A binder for this site on an ArpU family transcriptional regulator from Lactobacillus has to meet greasy and polar chemistry side by side. One helix exposes leucines and a methionine among glutamates and glutamines, and the neighbouring loops mix nonpolar side chains with open backbone groups. Covering such a surface means shielding carbon from water without stranding a charge or a hydrogen-bonding group.

Target sequence: MGVGIVSFWILPDEEETAANVDAFLRGQIKRLERQAGMKLINLSSPQISGMPTSSTSSNRQEEKLQRGLNAMEALQAIRYTMERTYGISPQLLIKYYIKEESVVKIRRDLLIDHNMFPKLKKNALCQFADCWEQTQNKYDWHDRDRIDLRVFPK

Starting binder, a 64-residue helical minibinder: MEAVIERLRKLIASLIEDGHPSREIRDWLRIVLRNVGISEDSNPELYRRLRRAAREYGIDLDED

In silico complex, binder last:
């Protein structure tokens, strides 16, 4: 690709995009779960935590609530995006990143040959990145909160 | 206070548009409130306003 020239058919770099999405999912899900007080695996059947409430100033409670609501929306956005991927990808992403199942179990459950799993995971991560653009549009996030997970060739 | 109430309204509206049942949205909100430590006992003014805002969308935070 020439410097400053945009190809008519520019497509994302699959290897770099998949790595970026993998890092994003591994880095963000746990943080968001802590901020919302919930596990992403339990979104369709939320369980009420027995954690004790703590006394907090009214202003600090509003700030914590704001962060909790934002985190809940972000977790839903991640799940929504996984569910919008194609073929085997939604099940693969949910099992790998949300349920944290072993590769051996995922391959067994989804009938994936061991040689195919890395390719199918890469494809699923790239599909996530493509769907993530539409998810962010759907939630109408401010530009400063948007993240383009796609990585394009230089 | 008004900012967080408006944030709640926008979030609920988005979840309803996604097709989530009111009981799921209620349960999610109750979890977040518990995690923050907001209840009718601990912060009655904020809690009542949150409850009223949710009721605008048919979501009753107090219903089991």
């Amino acid at each position: 690709m020439g410097v400053g020239i945009v190809s008519f058919w520019i497509l994302p770099d699959e290897e770099e995009t998949a790595a970026n999405v993998d890092a994003f999912l591994r880095g963000q899900i746990k943080r968001l779960e802590r901020q919302a007080g919930m596990k992403l695996i339990n979104l369709s059947s939320p369980q009420i935590s027995g954690m004790p409430t703590s006394s907090t100033s009214s202003n600090r409670q509003e700030e914590k609530l704001q962060r909790g609501l934002n985190a809940m929306e972000a977790l839903q956005a991640i799940r929504y995006t996984m569910e919008r991927t194609y073929g085997i990808s939604p099940q693969l992403l949910i099992k790998y990143y949300i349920k944290e199942e072993s590769v051996v179990k995922i391959r067994r459950d989804l009938l994936i040959d061991h040689n195919m799993f890395p390719k199918l995971k890469k494809n699923a991560l790239c599909q996530f990145a493509d769907c993530w653009e539409q998810t962010q549009n759907k939630y109408d996030w401010h530009d400063r909160d948007r993240i383009d997970l796609r990585v394009f060739p230089k | 206070m008004e900012a967080v109430i408006e944030r709640l309204r926008k979030l609920i509206a988005s979840l309803i548009e996604d097709g989530h049942p009111s009981r799921e949205i209620r349960d999610w909100l109750r979890i977040v409130l518990r995690n923050v430590g907001i209840s009718e006992d601990s912060n009655p003014e904020l809690y009542r306003r949150l409850r009223r805002a949710a009721r605008e969308y048919g979501i009753d935070l107090d219903e089991d």

All structures and binding effects here come from computation, and none is measured. Each design is compared with the template, the best binder so far, and its changes are carried forward only if it does better. Changes are always in the binder, and the target's residues are marked as such.

## Design 1: I31H/N35F

Both positions lie in the binder's second helix. I31 rests on target G37, M38 and P46, and N35 on target A36 and G37. Predicted affinity falls. H31 hydrogen-bonds to the backbone of target G37, Q47 and I48, while F35 keeps the old packing and adds a backbone bond to target T53. The new bonds may not repay the cost of taking a polar ring out of water.

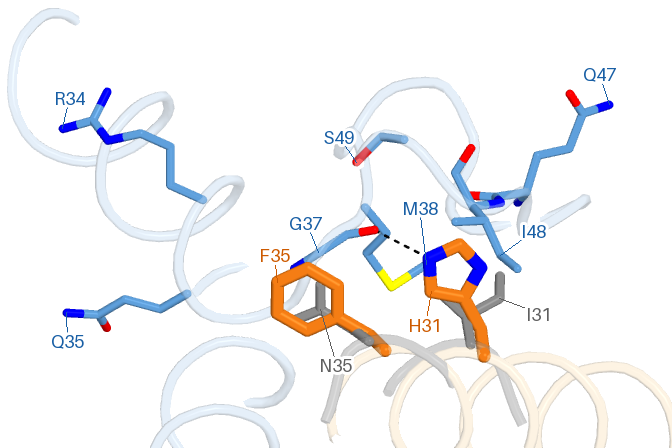
I31H/N35F near target G37, M38, Q47 and I48, with old side chains gray, new ones orange and target residues blue. Throughout, dashed lines are the polar contacts of just the one model drawn; the text counts only contacts that most of the models share.

## Design 2: L15F/N35F

L15, in the first helix, lies against target Q76, and N35 against target A36 and G37. Predicted affinity is essentially unchanged. F15 extends to target M72, and F35 keeps the same partners. Both rings seem tolerated, which suggests that histidine was the liability in design 1.

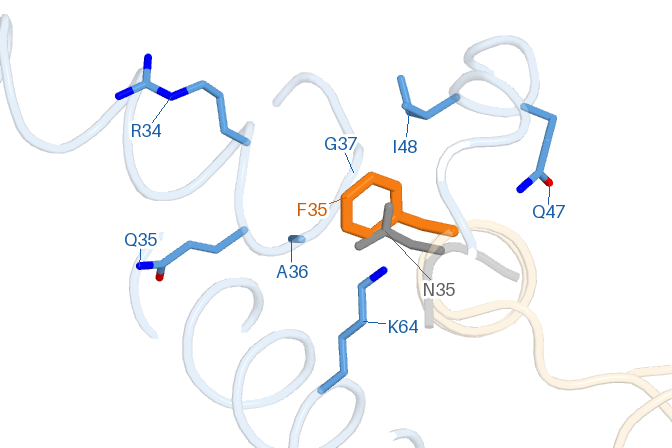
N35F beside target A36 and G37.

## Design 3: R34K/N43D

R34 of the second helix packs against target I48, and the loop residue N43 hydrogen-bonds to target Q61. The pair is expected to hurt. K34 still reaches target I48, but D43 only grazes target Q61, which binder V36 also leaves. Aspartate cannot donate a hydrogen bond as asparagine does, a possible cause.

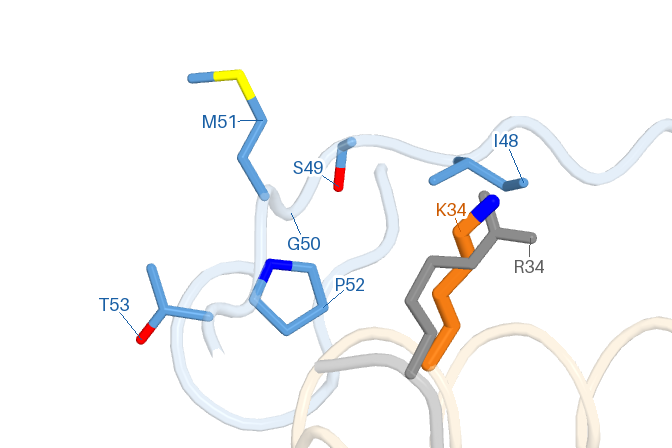
R34K beside the target loop from I48 to T53.

## Design 4: L29F/R34E

In the second helix, L29 only brushes target L69 and M72, while R34 leans on target I48. The design performs on a par with the template in silico. F29 packs on both nonpolar residues, but E34 mostly lets go of target I48, and binder L8 loses target L69. Gains and losses may cancel.

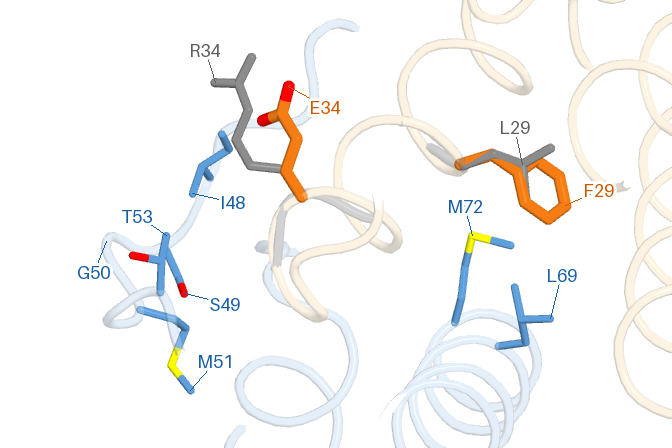
L29F/R34E with target L69, M72 and I48.

## Design 5: V4L/D18S

At opposite ends of the first helix, V4 touches target L65, and D18 forms a salt bridge with target K138 and a hydrogen bond with target Y139. This design underperforms in silico. L4 spreads onto target E62 and Q66, but S18 makes neither of the aspartate's bonds. Their loss is a plausible cause, even though binder E17 takes over the salt bridge.

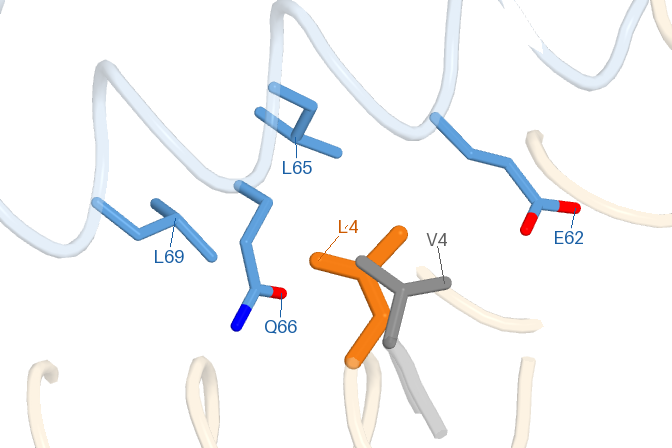
V4L among target E62, L65, Q66 and L69.

## Design 6: L8N/V36E

L8 of the first helix sits on target L69, and V36 of the second on target Q61, K64 and L65. Predicted affinity falls sharply, and the binder cannot be placed reliably. There are no new contacts to interpret, but an amide and a carboxylate are probably poor covers for the target's leucines.

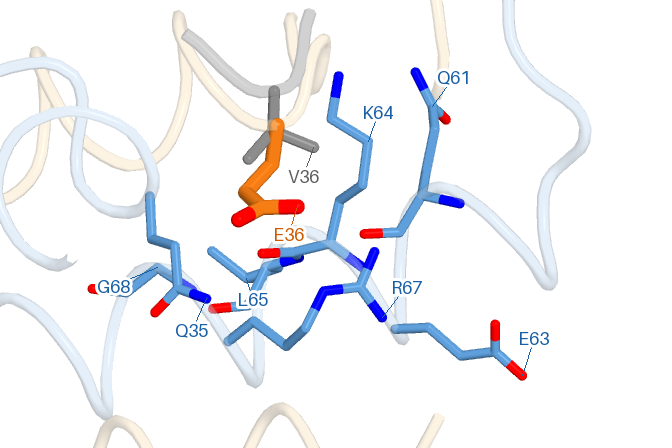
V36E near target Q61, K64 and L65, with the variant laid onto the template's pose.

## Design 7: L8K/L11N

These first-helix leucines both touch target L69, and L11 also reaches target M72 and E73. The changes are expected to hurt badly. No trustworthy complex emerges, perhaps because two adjacent turns of the helix have lost their nonpolar face.

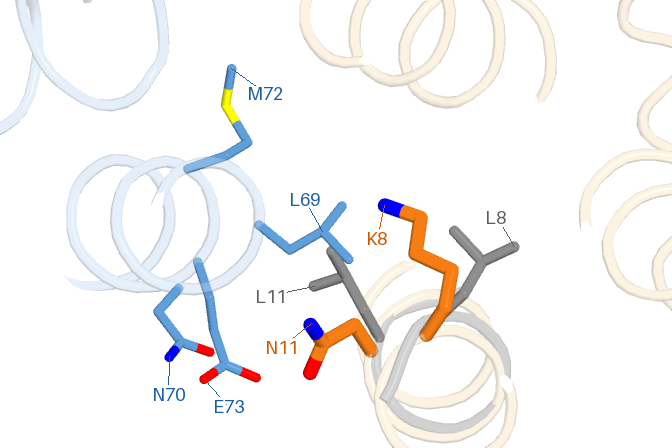
L8K/L11N facing target L69, M72 and E73.

## Design 8: D18V/L46H

D18 bonds to target K138 and Y139, while L46, in the third helix, scarcely meets target E62. The design underperforms by a wide margin in silico. V18 loses both bonds, H46 merely skims target S58, and the second helix gives up packing on target L43, M38 and G68. Removing the aspartate again looks costly, though histidine may also disturb the binder's fold.

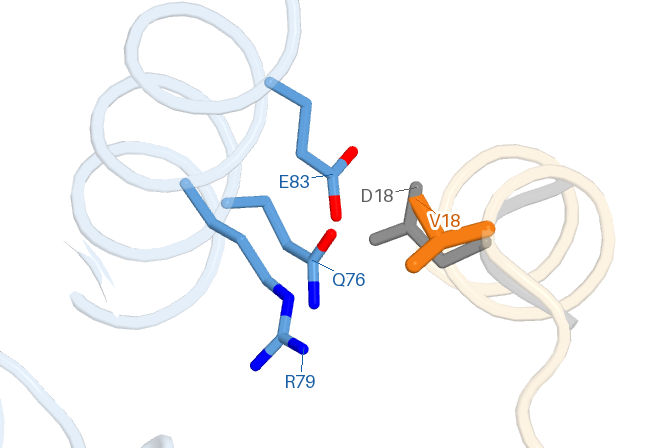
D18V near target Q76 and R79, with the old binder laid onto the new pose.

## Design 9: L11R/G37Q

L11 covers target L69, M72 and E73, and G37, just past the second helix, bonds through its backbone to target Q61. Predicted affinity drops steeply. R11 gains a salt bridge to target E73 and a hydrogen bond to target Q76, and Q37 adds a bond to the backbone of target T56. However, R11 leaves target M72, and binder W28 and I31 lose nonpolar partners. The polar gains apparently cannot replace that packing.

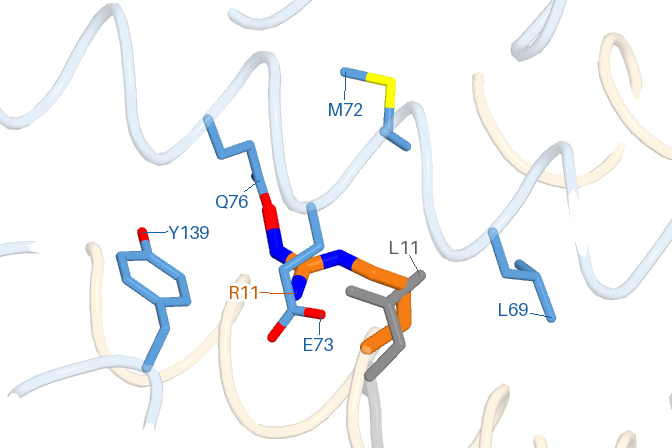
L11R among target L69, M72, E73 and Q76.

## Design 10: L33K/R34K

These second-helix neighbours touch different patches, L33 on target L65 and R34 on target I48. A large loss of affinity is predicted. Neither lysine holds a stable contact, and binder R7 and W28 shed packing too. A charge at position 33 probably suits neither the target leucine nor the binder's own core.

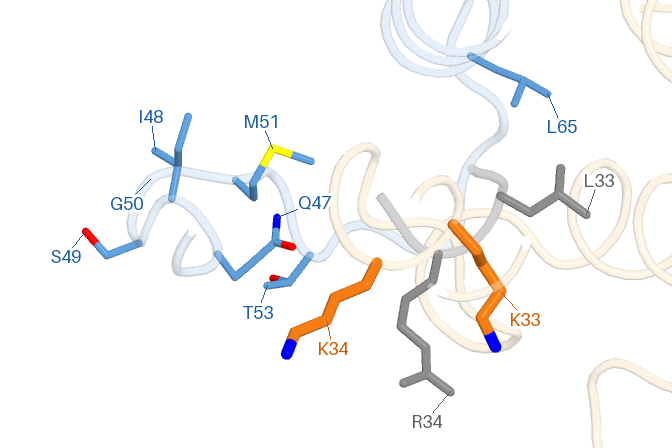
L33K/R34K with target L65 and I48.

## Design 11: M1I/R34K

The terminal M1 makes a backbone hydrogen bond to target E62, and R34 contacts target I48. Predicted affinity falls. Both interactions survive, and little else shifts, so the contacts offer no clear explanation. Every design with K34 has lost ground, but always alongside another change.

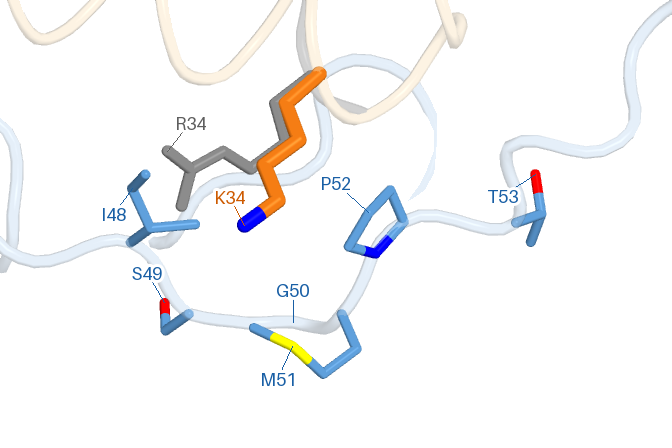
R34K near target I48, S49 and G50.

## Design 12: S14A/L29P

S14, in the first helix, is at the fringe of target K138 and Y139, and L29 at the fringe of target L69 and M72. The combination underperforms in silico. A14 packs on target Y139, P29 has no lasting target contact, and binder L11 loses target L69. Proline can strain a helix, but these contacts do not establish which change is responsible.

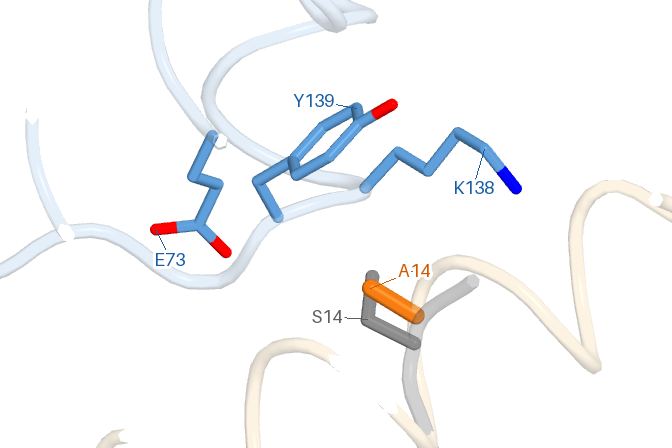
S14A near target K138 and Y139.

## Design 13: V4E/L50F

V4 in the first helix and L50 in the third both touch target L65. The pair is expected to hurt severely, and the model finds no dependable binding position. Glutamate would put a negative charge near target E62, and phenylalanine may crowd the space between the binder's helices.

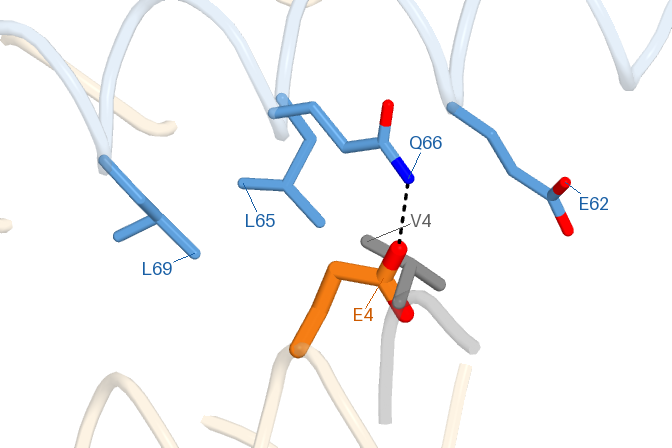
V4E near target E62, L65 and Q66.

## Design 14: L11N/L33W

L11 lies across target L69, M72 and E73, and L33 against target L65. The design falls far behind the template in silico. N11 hydrogen-bonds to the backbone of target L69 but packs only on target M72, and W33 finds no stable partner. Asparagine likely covers too little nonpolar surface, while tryptophan may be too bulky.

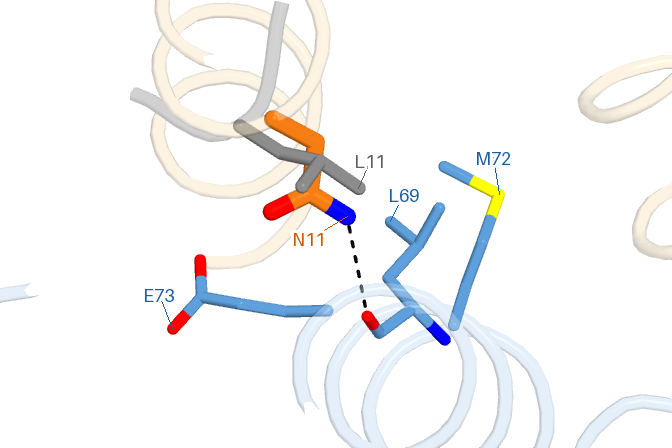
L11N facing target L69, M72 and E73.

## Design 15: V4N/L11K

V4 meets target L65, and L11, two turns along, meets target L69, M72 and E73. Predicted affinity falls heavily, with no credible docked arrangement. Lysine could in principle pair with target E73, but as with arginine and asparagine, a polar residue at position 11 seems a poor substitute for leucine.

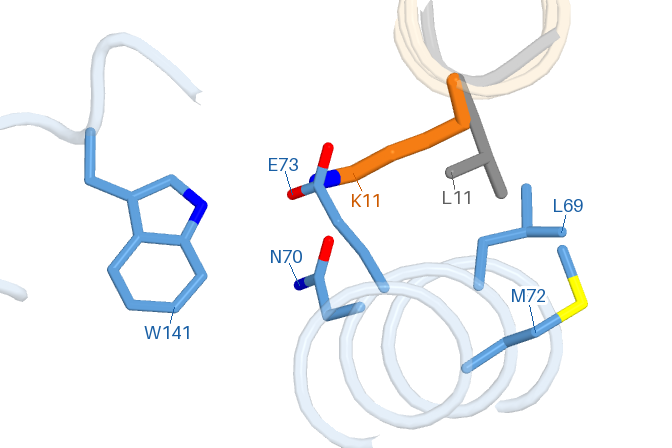
L11K near target L69, M72 and E73, with the variant laid onto the template's pose.

## Design 16: I38V/L46N

The loop residue I38 packs on target Q61 and L65, whereas L46 hardly touches target E62. The changes are expected to hurt greatly. The shorter V38 no longer reaches target L65, and N46 only brushes target Q61. Both polar replacements of L46 occur in very poor designs, hinting that this leucine supports the binder's fold.

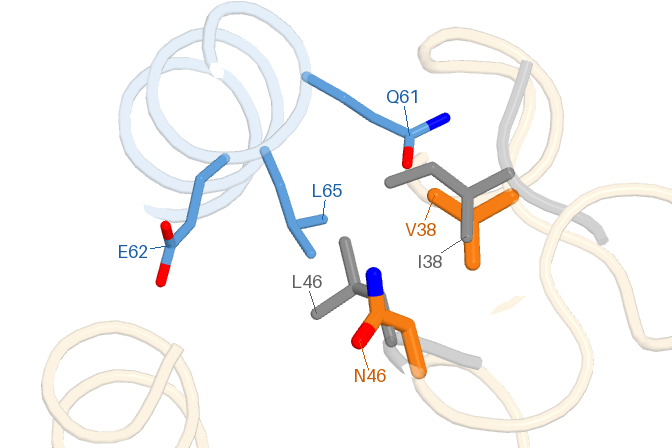
I38V/L46N near target Q61, E62 and L65.

## Design 17: V4T/S14V

In the first helix, V4 contacts target L65, and S14 makes only glancing contact with target K138 and Y139. Predicted affinity rises, and this design becomes the template. T4 stays on target L65 and hydrogen-bonds to target E62 and Q66. V14 packs on target Y139, and binder K10 gains a salt bridge to target E73 and a bond to the backbone of target Y139.

Threonine keeps valine's branched shape while adding a hydroxyl, which may explain why it fits where leucine, glutamate and asparagine brought no benefit. Valine offers the tyrosine a nonpolar surface. Either change could account for the gain.

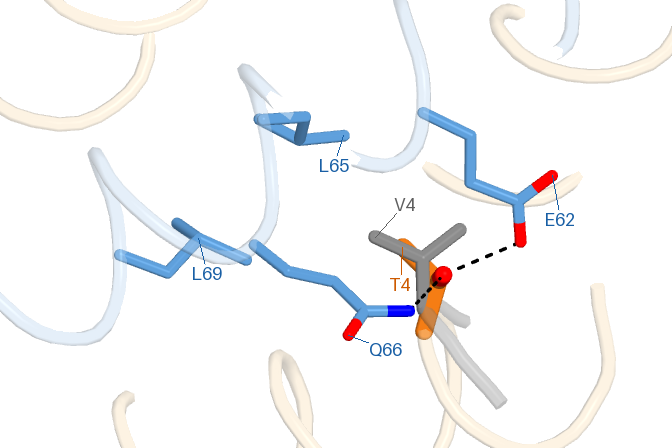
V4T among target E62, L65 and Q66.

## Design 18: W28L/L29P

In the template carrying V4T/S14V, W28 of the second helix packs on target M38, L43 and M72 and hydrogen-bonds to the backbone of target L43. L29 touches target M72. The design outperforms the template in silico, and both changes are kept.

L28 gives up the hydrogen bond but retains the packing and adds target P46. P29 has no persistent target contact, binder V32 gains target L69, and binder L11 loses it. Binder R7 also loses its salt bridge to target E73. The smaller leucine may let the helix settle more comfortably. Since L29P also appears in the weaker design 12, its effect may depend on its neighbours, and neither change can be credited alone.

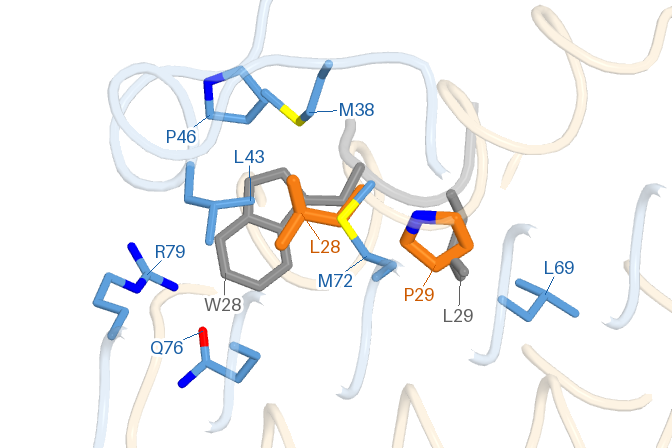
W28L/L29P near target M38, L43, P46 and M72.

## What the predictions favor

The best design overall is design 18, which carries V4T/S14V/W28L/L29P and has a confidently predicted interface.

Final sequence: MEATIERLRKLIAVLIEDGHPSREIRDLPRIVLRNVGISEDSNPELYRRLRRAAREYGIDLDED

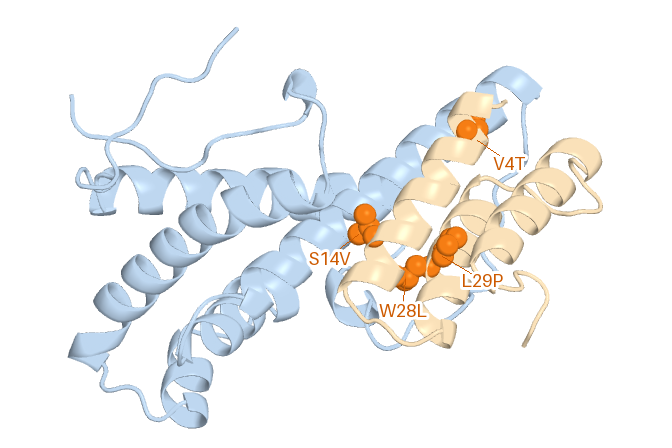
The final complex, with the target pale blue, the binder pale orange and side chains that differ from the start as orange spheres.

The predictions favor a nonpolar centre over target L65, L69 and M72, supplied by binder L8, L11, V32, L33, V36 and I38. Binder L28 and I31 extend this aliphatic cover to the target region around M38, L43 and P46.

At the rim, they favor side chains matched to local partners. These are a small branched hydroxyl residue at position 4 for target E62 and Q66, a small nonpolar one at 14 for target Y139, aspartate at 18 for target K138 and Y139, and asparagine at 43 for target Q61. Phenylalanine appears tolerated at 15, 29 and 35, with no evident gain.

Because the changes come in pairs, the warnings for individual positions are inferences. The predictions argue against polar or charged residues at 8, 11, 31, 33, 36 and 46, added bulk at 33 and 50, shortening I38, lysine at 34 and removing D18. Above all, they disfavor trading central nonpolar packing for extra hydrogen bonds or salt bridges.